User: What chemical problem does this site on the TrpR-like protein YerC/YecD from Candidatus Faeciplasma pose for a helical minibinder?

Target: MNNYSYLSDDNAKVLFRAILTLENEQECEDFFSDLCTAREIQEMAQRLEVARLLAKGLVYADISKETGASTTTISRVNRSINYGAGGYSAVIEKLNKDEGDQTV

Starting binder: SEEEARIRAILRALQDLLMEVAYEIAEEAGDEEAREAAEERADSIMEESMKLPSEREQIEMMIRKLREVLGGDPRFDEFRRQLRELEREYRAV

Modelled complex:
């Protein structure tokens, strides 16, 4: 799903700038654990993992089994990859470049 | 196995094709209600296929449902060609 109206909000832009100040995993953990509930972090991580598995070509049933994501979630992520702003693909490509270290 | 990998690749390609067809139908819709209906139809087909016990059965249902969705509408000729190619690949397995 690609909806830009709420992403143009001044508060959203401050959020993006705040995220860009984070320099390591500890700072990310501190900020997101203060900002989000545990459930919200889990849902975001789930959507990212769904996107990664879709990029690897897994069928929906295997993605659902590995991530616990519903079919609706998988479909929405897939639509975002194929018809969205390109954010998942850009991040996944960057993560794949780091994959010399990918295990664990 | 190699056969299992080929079957999974075909099934995933059919899942991708269903999503692409649904996107095009939703983009051609004249209003938000029609757009939502196209997306819900695709999600329903996906969910129904996943309930089937084997990947071969899922493929066969997906091919049948995609034929129904595409019909004979010439706007979707390219999608029908892609579906036929996937069907040929399936029969070759």
């Amino acid at each position: 799903m690609n909806n830009y109206s709420y992403l143009s909000d001044d508060n959203a832009k401050v959020l993006f700038r705040a995220i860009l100040t984070l320099e390591n995993e500890q700072e990310c953990e501190d900020f997101f654990s203060d900002l989000c509930t545990a459930r919200e972090i889990q849902e975001m991580a789930q959507r990212l993992e769904v996107a990664r598995l879709l990029a690897k070509g897994l069928v929906y049933a295997d993605i659902s089994k590995e991530t616990g994501a519903s079919t609706t979630t998988i479909s929405r992520v897939n639509r975002s990859i194929n018809y969205g702003a390109g954010g998942y693909s850009a991040v996944i490509e960057k993560l794949n470049k780091d994959e010399g270290d990918q295990t664990v | 196995s190699e056969e299992e990998a080929r079957i999974r690749a075909i099934l995933r390609a059919l899942q991708d094709l269903l999503m692409e067809v649904a996107y095009e139908i939703a983009e051609e819709a004249g209003d938000e209600e029609a757009r939502e209906a196209a997306e819900e139809r695709a999600d329903s087909i996906m969910e129904e296929s996943m309930k089937l016990p084997s990947e071969r059965e899922q493929i066969e249902m997906m091919i049948r449902k995609l034929r129904e969705v595409l019909g004979g509408d010439p706007r979707f000729d390219e999608f029908r060609r892609q579906l036929r190619e996937l069907e040929r690949e399936y029969r070759a397995v």

Reply: The binder must cover greasy side chains while satisfying polar groups among them. The target offers a loop, G57 to V59, with exposed backbone, then Y60 and acidic D62, and a helical face bearing T71, S75, N78, basic R79 and Y83. All structures and outcomes here are computed, and none is measured.

User: What does R8Q/M46W do? Binder R8 forms a salt bridge with target D62, and M46 rests against target Y60 and T71.

Reply: The modelled interaction gets much weaker, and no reliable pose emerges. Lost charge or tryptophan's bulk could be responsible.

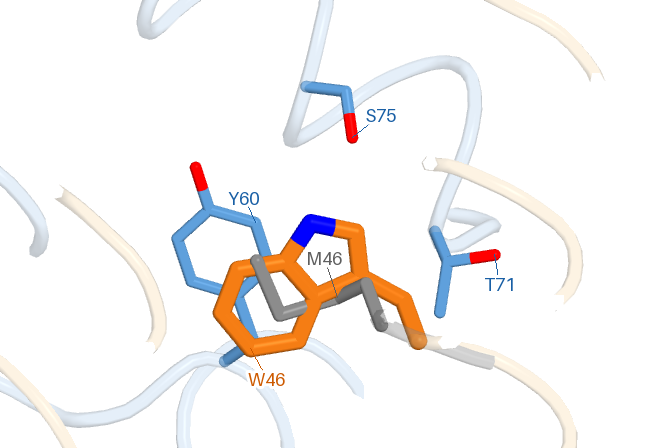
M46W beside target Y60, T71 and S75, with the old side chain gray, the new orange and the target's residues blue. Throughout, dashed lines are the polar contacts of just the one model drawn; only those that persist from model to model count as bonds in the text.

User: And Q15E/Y23H? Binder Q15 lies against target V59 and Y60, hydrogen-bonding to the Y60 backbone, while Y23 touches target Y83.

Reply: The modelled interaction strengthens, making this the best design so far. Both new residues keep those contacts, though binder R8 loses its salt bridge. Glutamate may accept the backbone hydrogen bond better, but neither swap can be credited alone.

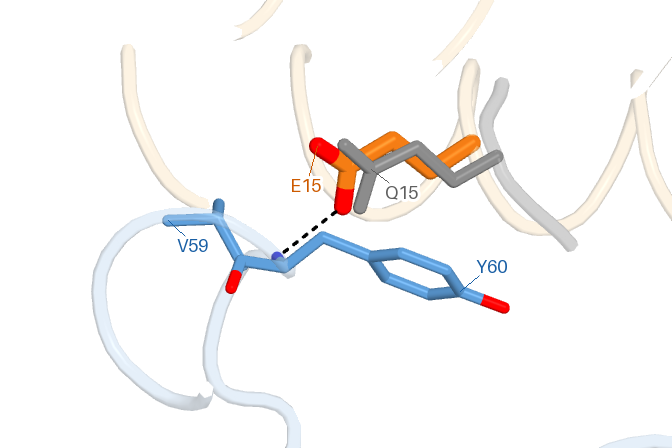
Q15E with target V59 and Y60.

User: Binder E55, on helix 3, sits near the like charge of target D62. What about E55Y?

Reply: This gives a stronger modelled interaction and is carried forward. Y55 touches and hydrogen-bonds to D62, probably replacing repulsion with attraction. Binder M19 and E39 also gain contacts with target R79, and M50 with target T71.

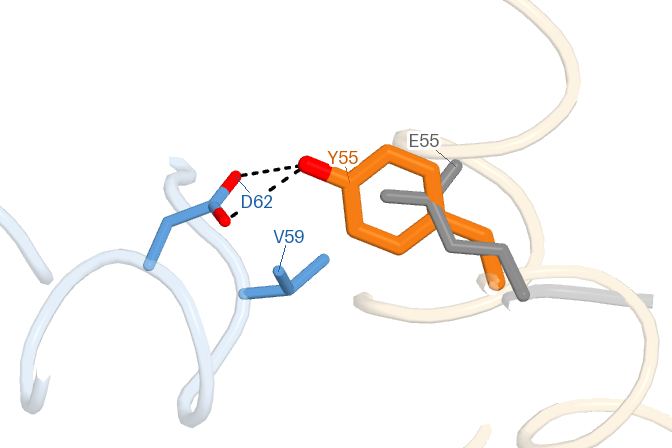
E55Y with target V59 and D62.

User: What of H23F, where the binder's histidine leans on target Y83?

Reply: The modelled interaction becomes far weaker. Phenylalanine still meets Y83, so contacts don't explain it. A polar group on the ring, which histidine and tyrosine both have, may matter.

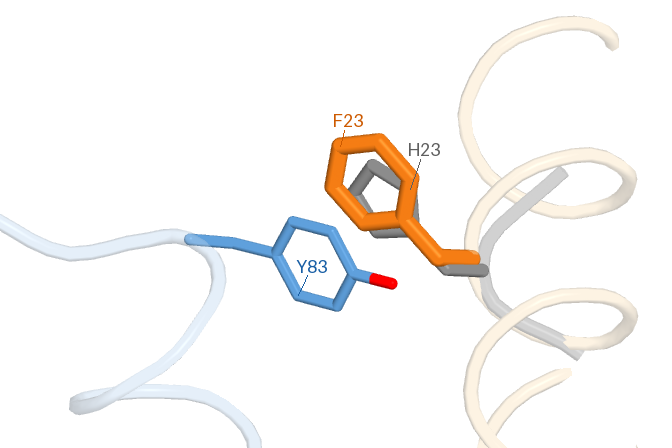
H23F with target Y83.

User: How does R12M/D43I fare? Binder R12 hydrogen-bonds to the backbone of target L54 and L58 and covers L54, G57 and V59. D43 hydrogen-bonds to target S75 and pairs with R79.

Reply: It weakens the modelled interaction greatly. M12 touches only G57, I43 rests on target T71 and S75, and binder E39 loses its packing and backbone bond with R79. Both swaps remove polar anchors, so either could be costly.

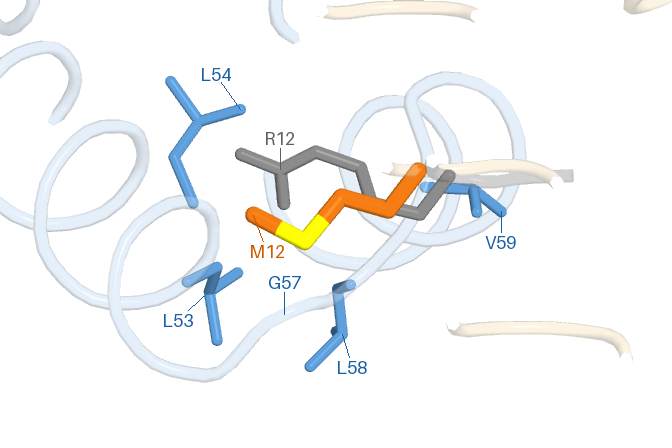
R12M with target L53, L54, G57, L58 and V59.

User: And R8F/E47P? Binder R8 now only grazes target V59 and D62, and E47 contacts target T71.

Reply: The modelled interaction is much weaker, with no dependable pose. Proline may disrupt helix 2, though the phenylalanine could also contribute.

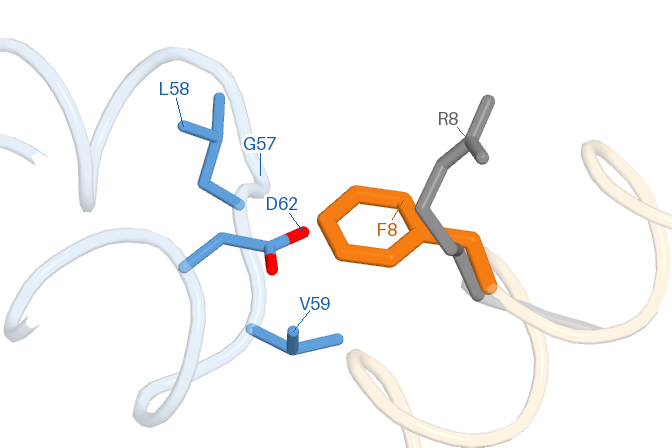
R8F overlaid on the earlier design's pose, with target G57, L58, V59 and D62.

User: What happens with D43H alone, at the binder's link to target S75 and R79?

Reply: The modelled interaction gets weaker. H43 turns to target T71 and T72, hydrogen-bonding to T71. Binder D16 and E20 gain hydrogen bonds to target N78 and Y83, but R12, M19 and H23 each lose a contact. The new bonds apparently cannot offset these losses and the broken salt bridge.

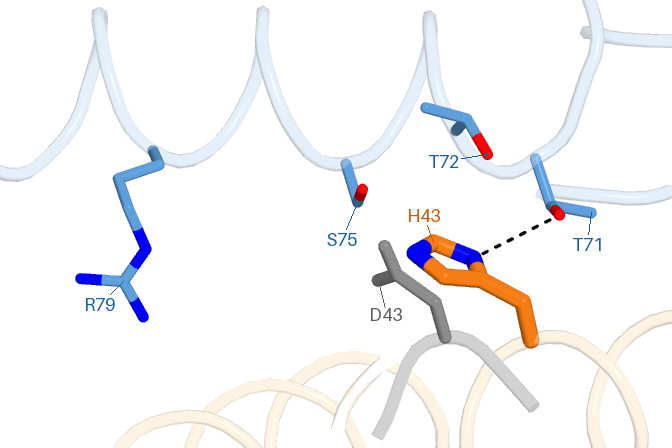
D43H with target T71, T72, S75 and R79.

User: What about M19A/Y55R? Binder M19 lies across target S75 and R79, and Y55 hydrogen-bonds to target D62.

Reply: A far weaker modelled interaction results. R55 forms a salt bridge with D62, but A19 merely brushes target Y60, and binder D43 loses its pairing with R79. Alanine may leave a hollow, although its effect is not isolated.

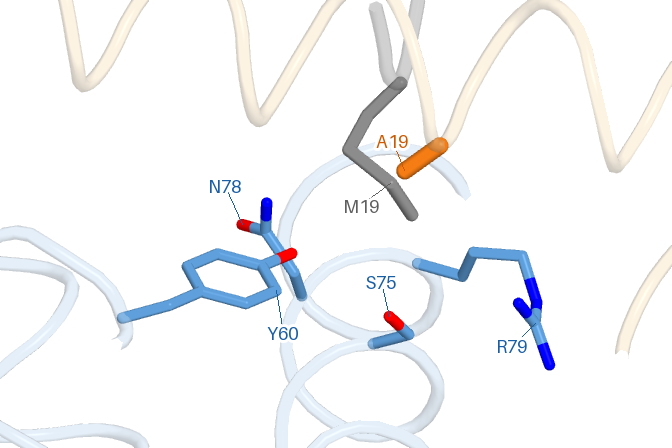
M19A with target Y60, S75, N78 and R79.

User: And R12M by itself, where the binder's arginine grips the target backbone at L54 and L58?

Reply: This swap alone makes the modelled interaction much weaker and leaves the pose uncertain. Arginine likely fastens the loop by donating hydrogen bonds to backbone carbonyls, which methionine's side chain cannot do.

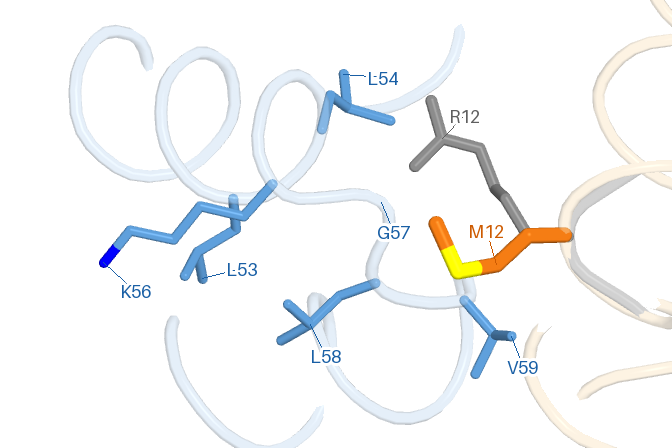
R12M overlaid on the earlier design's pose, with target L53, L54 and K56 through V59.

User: What does R8M/E15D do? Binder R8 skims target V59 and D62, while E15 touches V59 and Y60 and bonds to the Y60 backbone.

Reply: The modelled interaction weakens sharply, and the binder cannot be placed with confidence. Aspartate may be too short to reach that backbone, but R8M could share the blame.

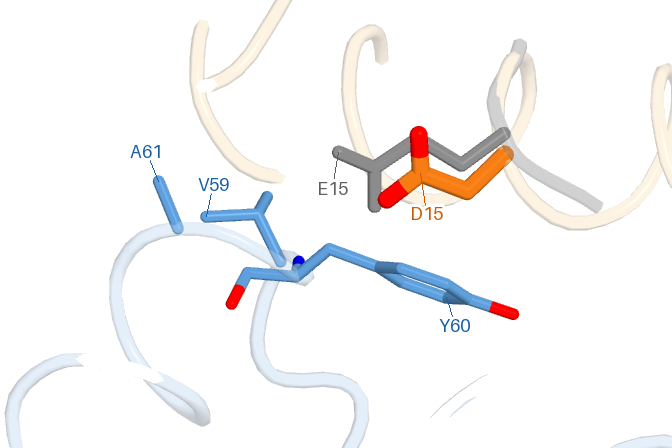
E15D overlaid on the earlier design's pose, with target V59, Y60 and A61.

User: And E39D/D43E? Both binder acids pair with target R79. E39 also packs and makes a backbone hydrogen bond there, while D43 bonds to target S75.

Reply: The modelled interaction is about the same, so the swaps are not kept. D39 hardly reaches R79, but E43 retains the salt bridge, touches S75 and hydrogen-bonds to target T72. One well-placed acid may suffice.

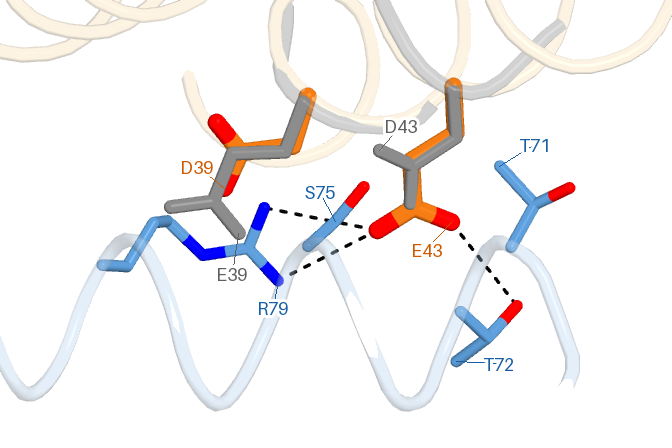
E39D/D43E with target T71, T72, S75 and R79.

User: How about M46L/M61F? Binder M46 touches target Y60 and T71, and binder M61, on helix 3, has no lasting target contact.

Reply: The modelled interaction gets stronger, and this becomes the best design so far. L46 touches just Y60, F61 still has no steady partner on the target, and binder M19 gains target N78. Leucine may fit more snugly, or phenylalanine may brace the binder's fold; the two are not separated.

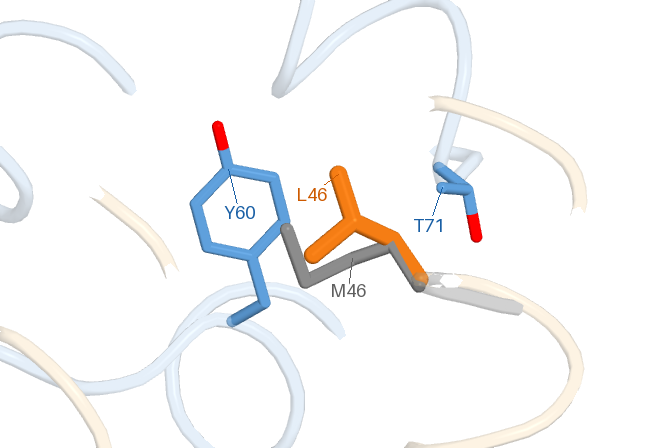
M46L with target Y60 and T71.

User: Binder L11 sits against target V59. What comes of L11F?

Reply: It leaves the modelled interaction far weaker. F11 still touches V59, and binder Y55 joins it, but M19 loses target N78, M50 loses target Y60, and E39 loses its backbone bond with target R79. The larger ring may nudge the whole binder out of position.

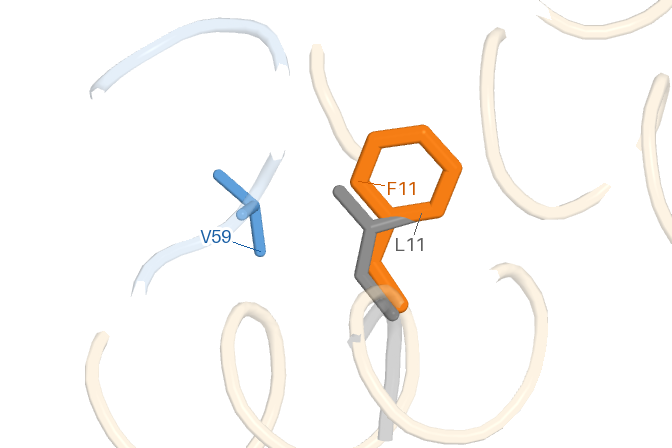
L11F with target V59.

User: And R8K/D16N? Binder R8 lightly touches target V59 and D62, as D16 does target N78.

Reply: The modelled interaction weakens. K8 forms a salt bridge with D62 and N16 remains marginal, while binder R12 lets go of target L54 and M19 of N78. Those losses plausibly outweigh the new charge pair.

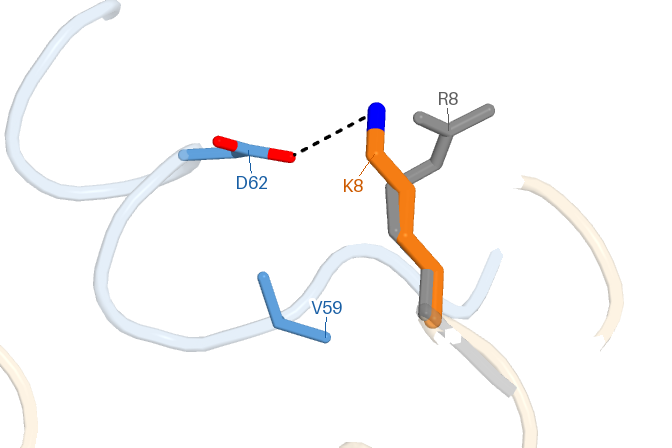
R8K with target V59 and D62.

User: What about E47T, where the binder's glutamate rests on target T71?

Reply: The modelled interaction is essentially unchanged, and E47 stays. T47 hydrogen-bonds to T71, and binder L46 gains contact with T71 as M50 loses it, seemingly an even trade.

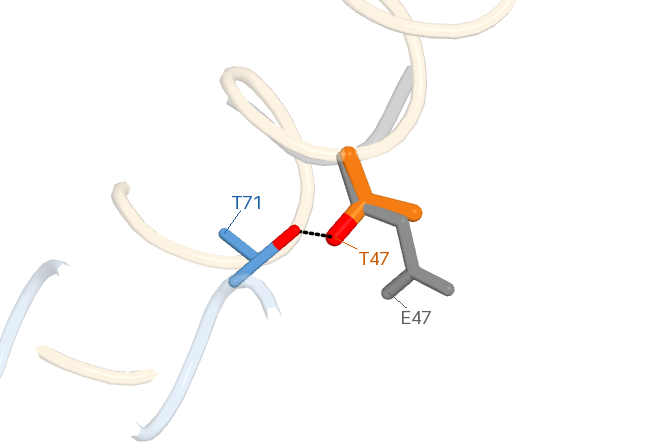
E47T with target T71.

User: And M19R/E47P? Binder M19 spans target S75, N78 and R79, and E47 meets target T71.

Reply: The modelled interaction gets much weaker. P47 still touches T71, but R19 contacts only R79, and binder R12 slips off target V59. Charge repulsion between the arginines or a proline-strained helix could explain it.

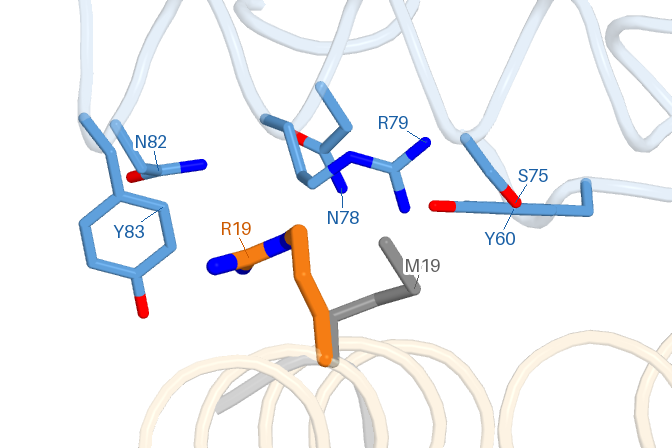
M19R with target Y60, S75, N78, R79, N82 and Y83.

User: What does L11A do at the binder's contact with target V59?

Reply: The modelled interaction is weaker. A11 scarcely reaches V59, and binder M19 loses target N78. Given the phenylalanine result, this spot seems to suit a medium-sized side chain.

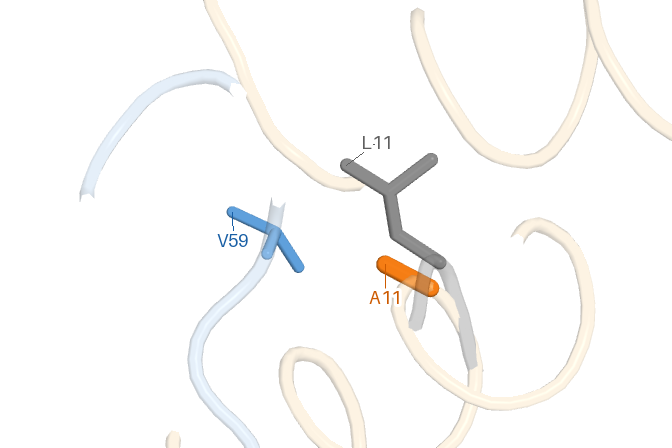
L11A with target V59.

User: Which design is best overall, and what does this target want?

Reply: The best carries Q15E/Y23H/M46L/E55Y/M61F. Its modelled interaction is far stronger than the starting binder's, and its interface is confidently predicted.

Sequence: SEEEARIRAILRALEDLLMEVAHEIAEEAGDEEAREAAEERADSILEESMKLPSYREQIEFMIRKLREVLGGDPRFDEFRRQLRELEREYRAV

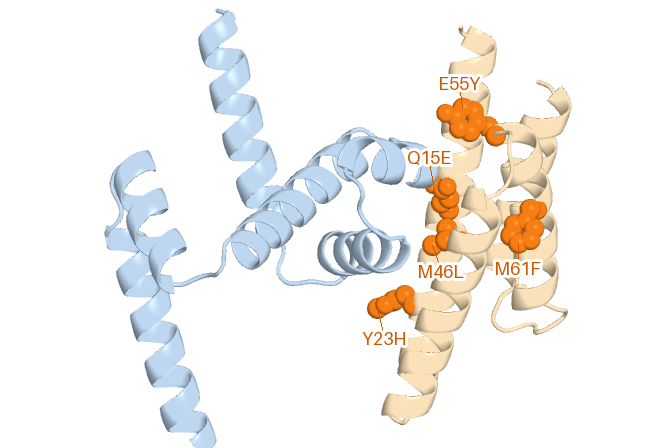
The whole final complex, target pale blue and binder pale orange, with side chains that differ from the start as orange spheres.

Around the target's loop, the predictions favor binder R12 donating hydrogen bonds to the backbone, leucine at 11 against V59, and tyrosine at 55 beside D62. They also favor E15 reaching the Y60 backbone and L46 against its side chain, though each arrived with another swap. Binder M50, never varied, covers target Y60, A61 and T71.

Along the target's helical face, they favor an acid at binder position 43 to pair with R79, supported by E39, and histidine over phenylalanine at 23 against Y83. Methionine at 19 appears to suit S75, N78 and R79, while 47 accepts glutamate or threonine.

They argue against removing arginine's hydrogen bonds at 12, enlarging or shrinking L11, and placing a like charge near target D62. Proline at 47, tryptophan at 46, aspartate at 15 and replacements of R8 or M19 also look risky, though each appears only in paired swaps.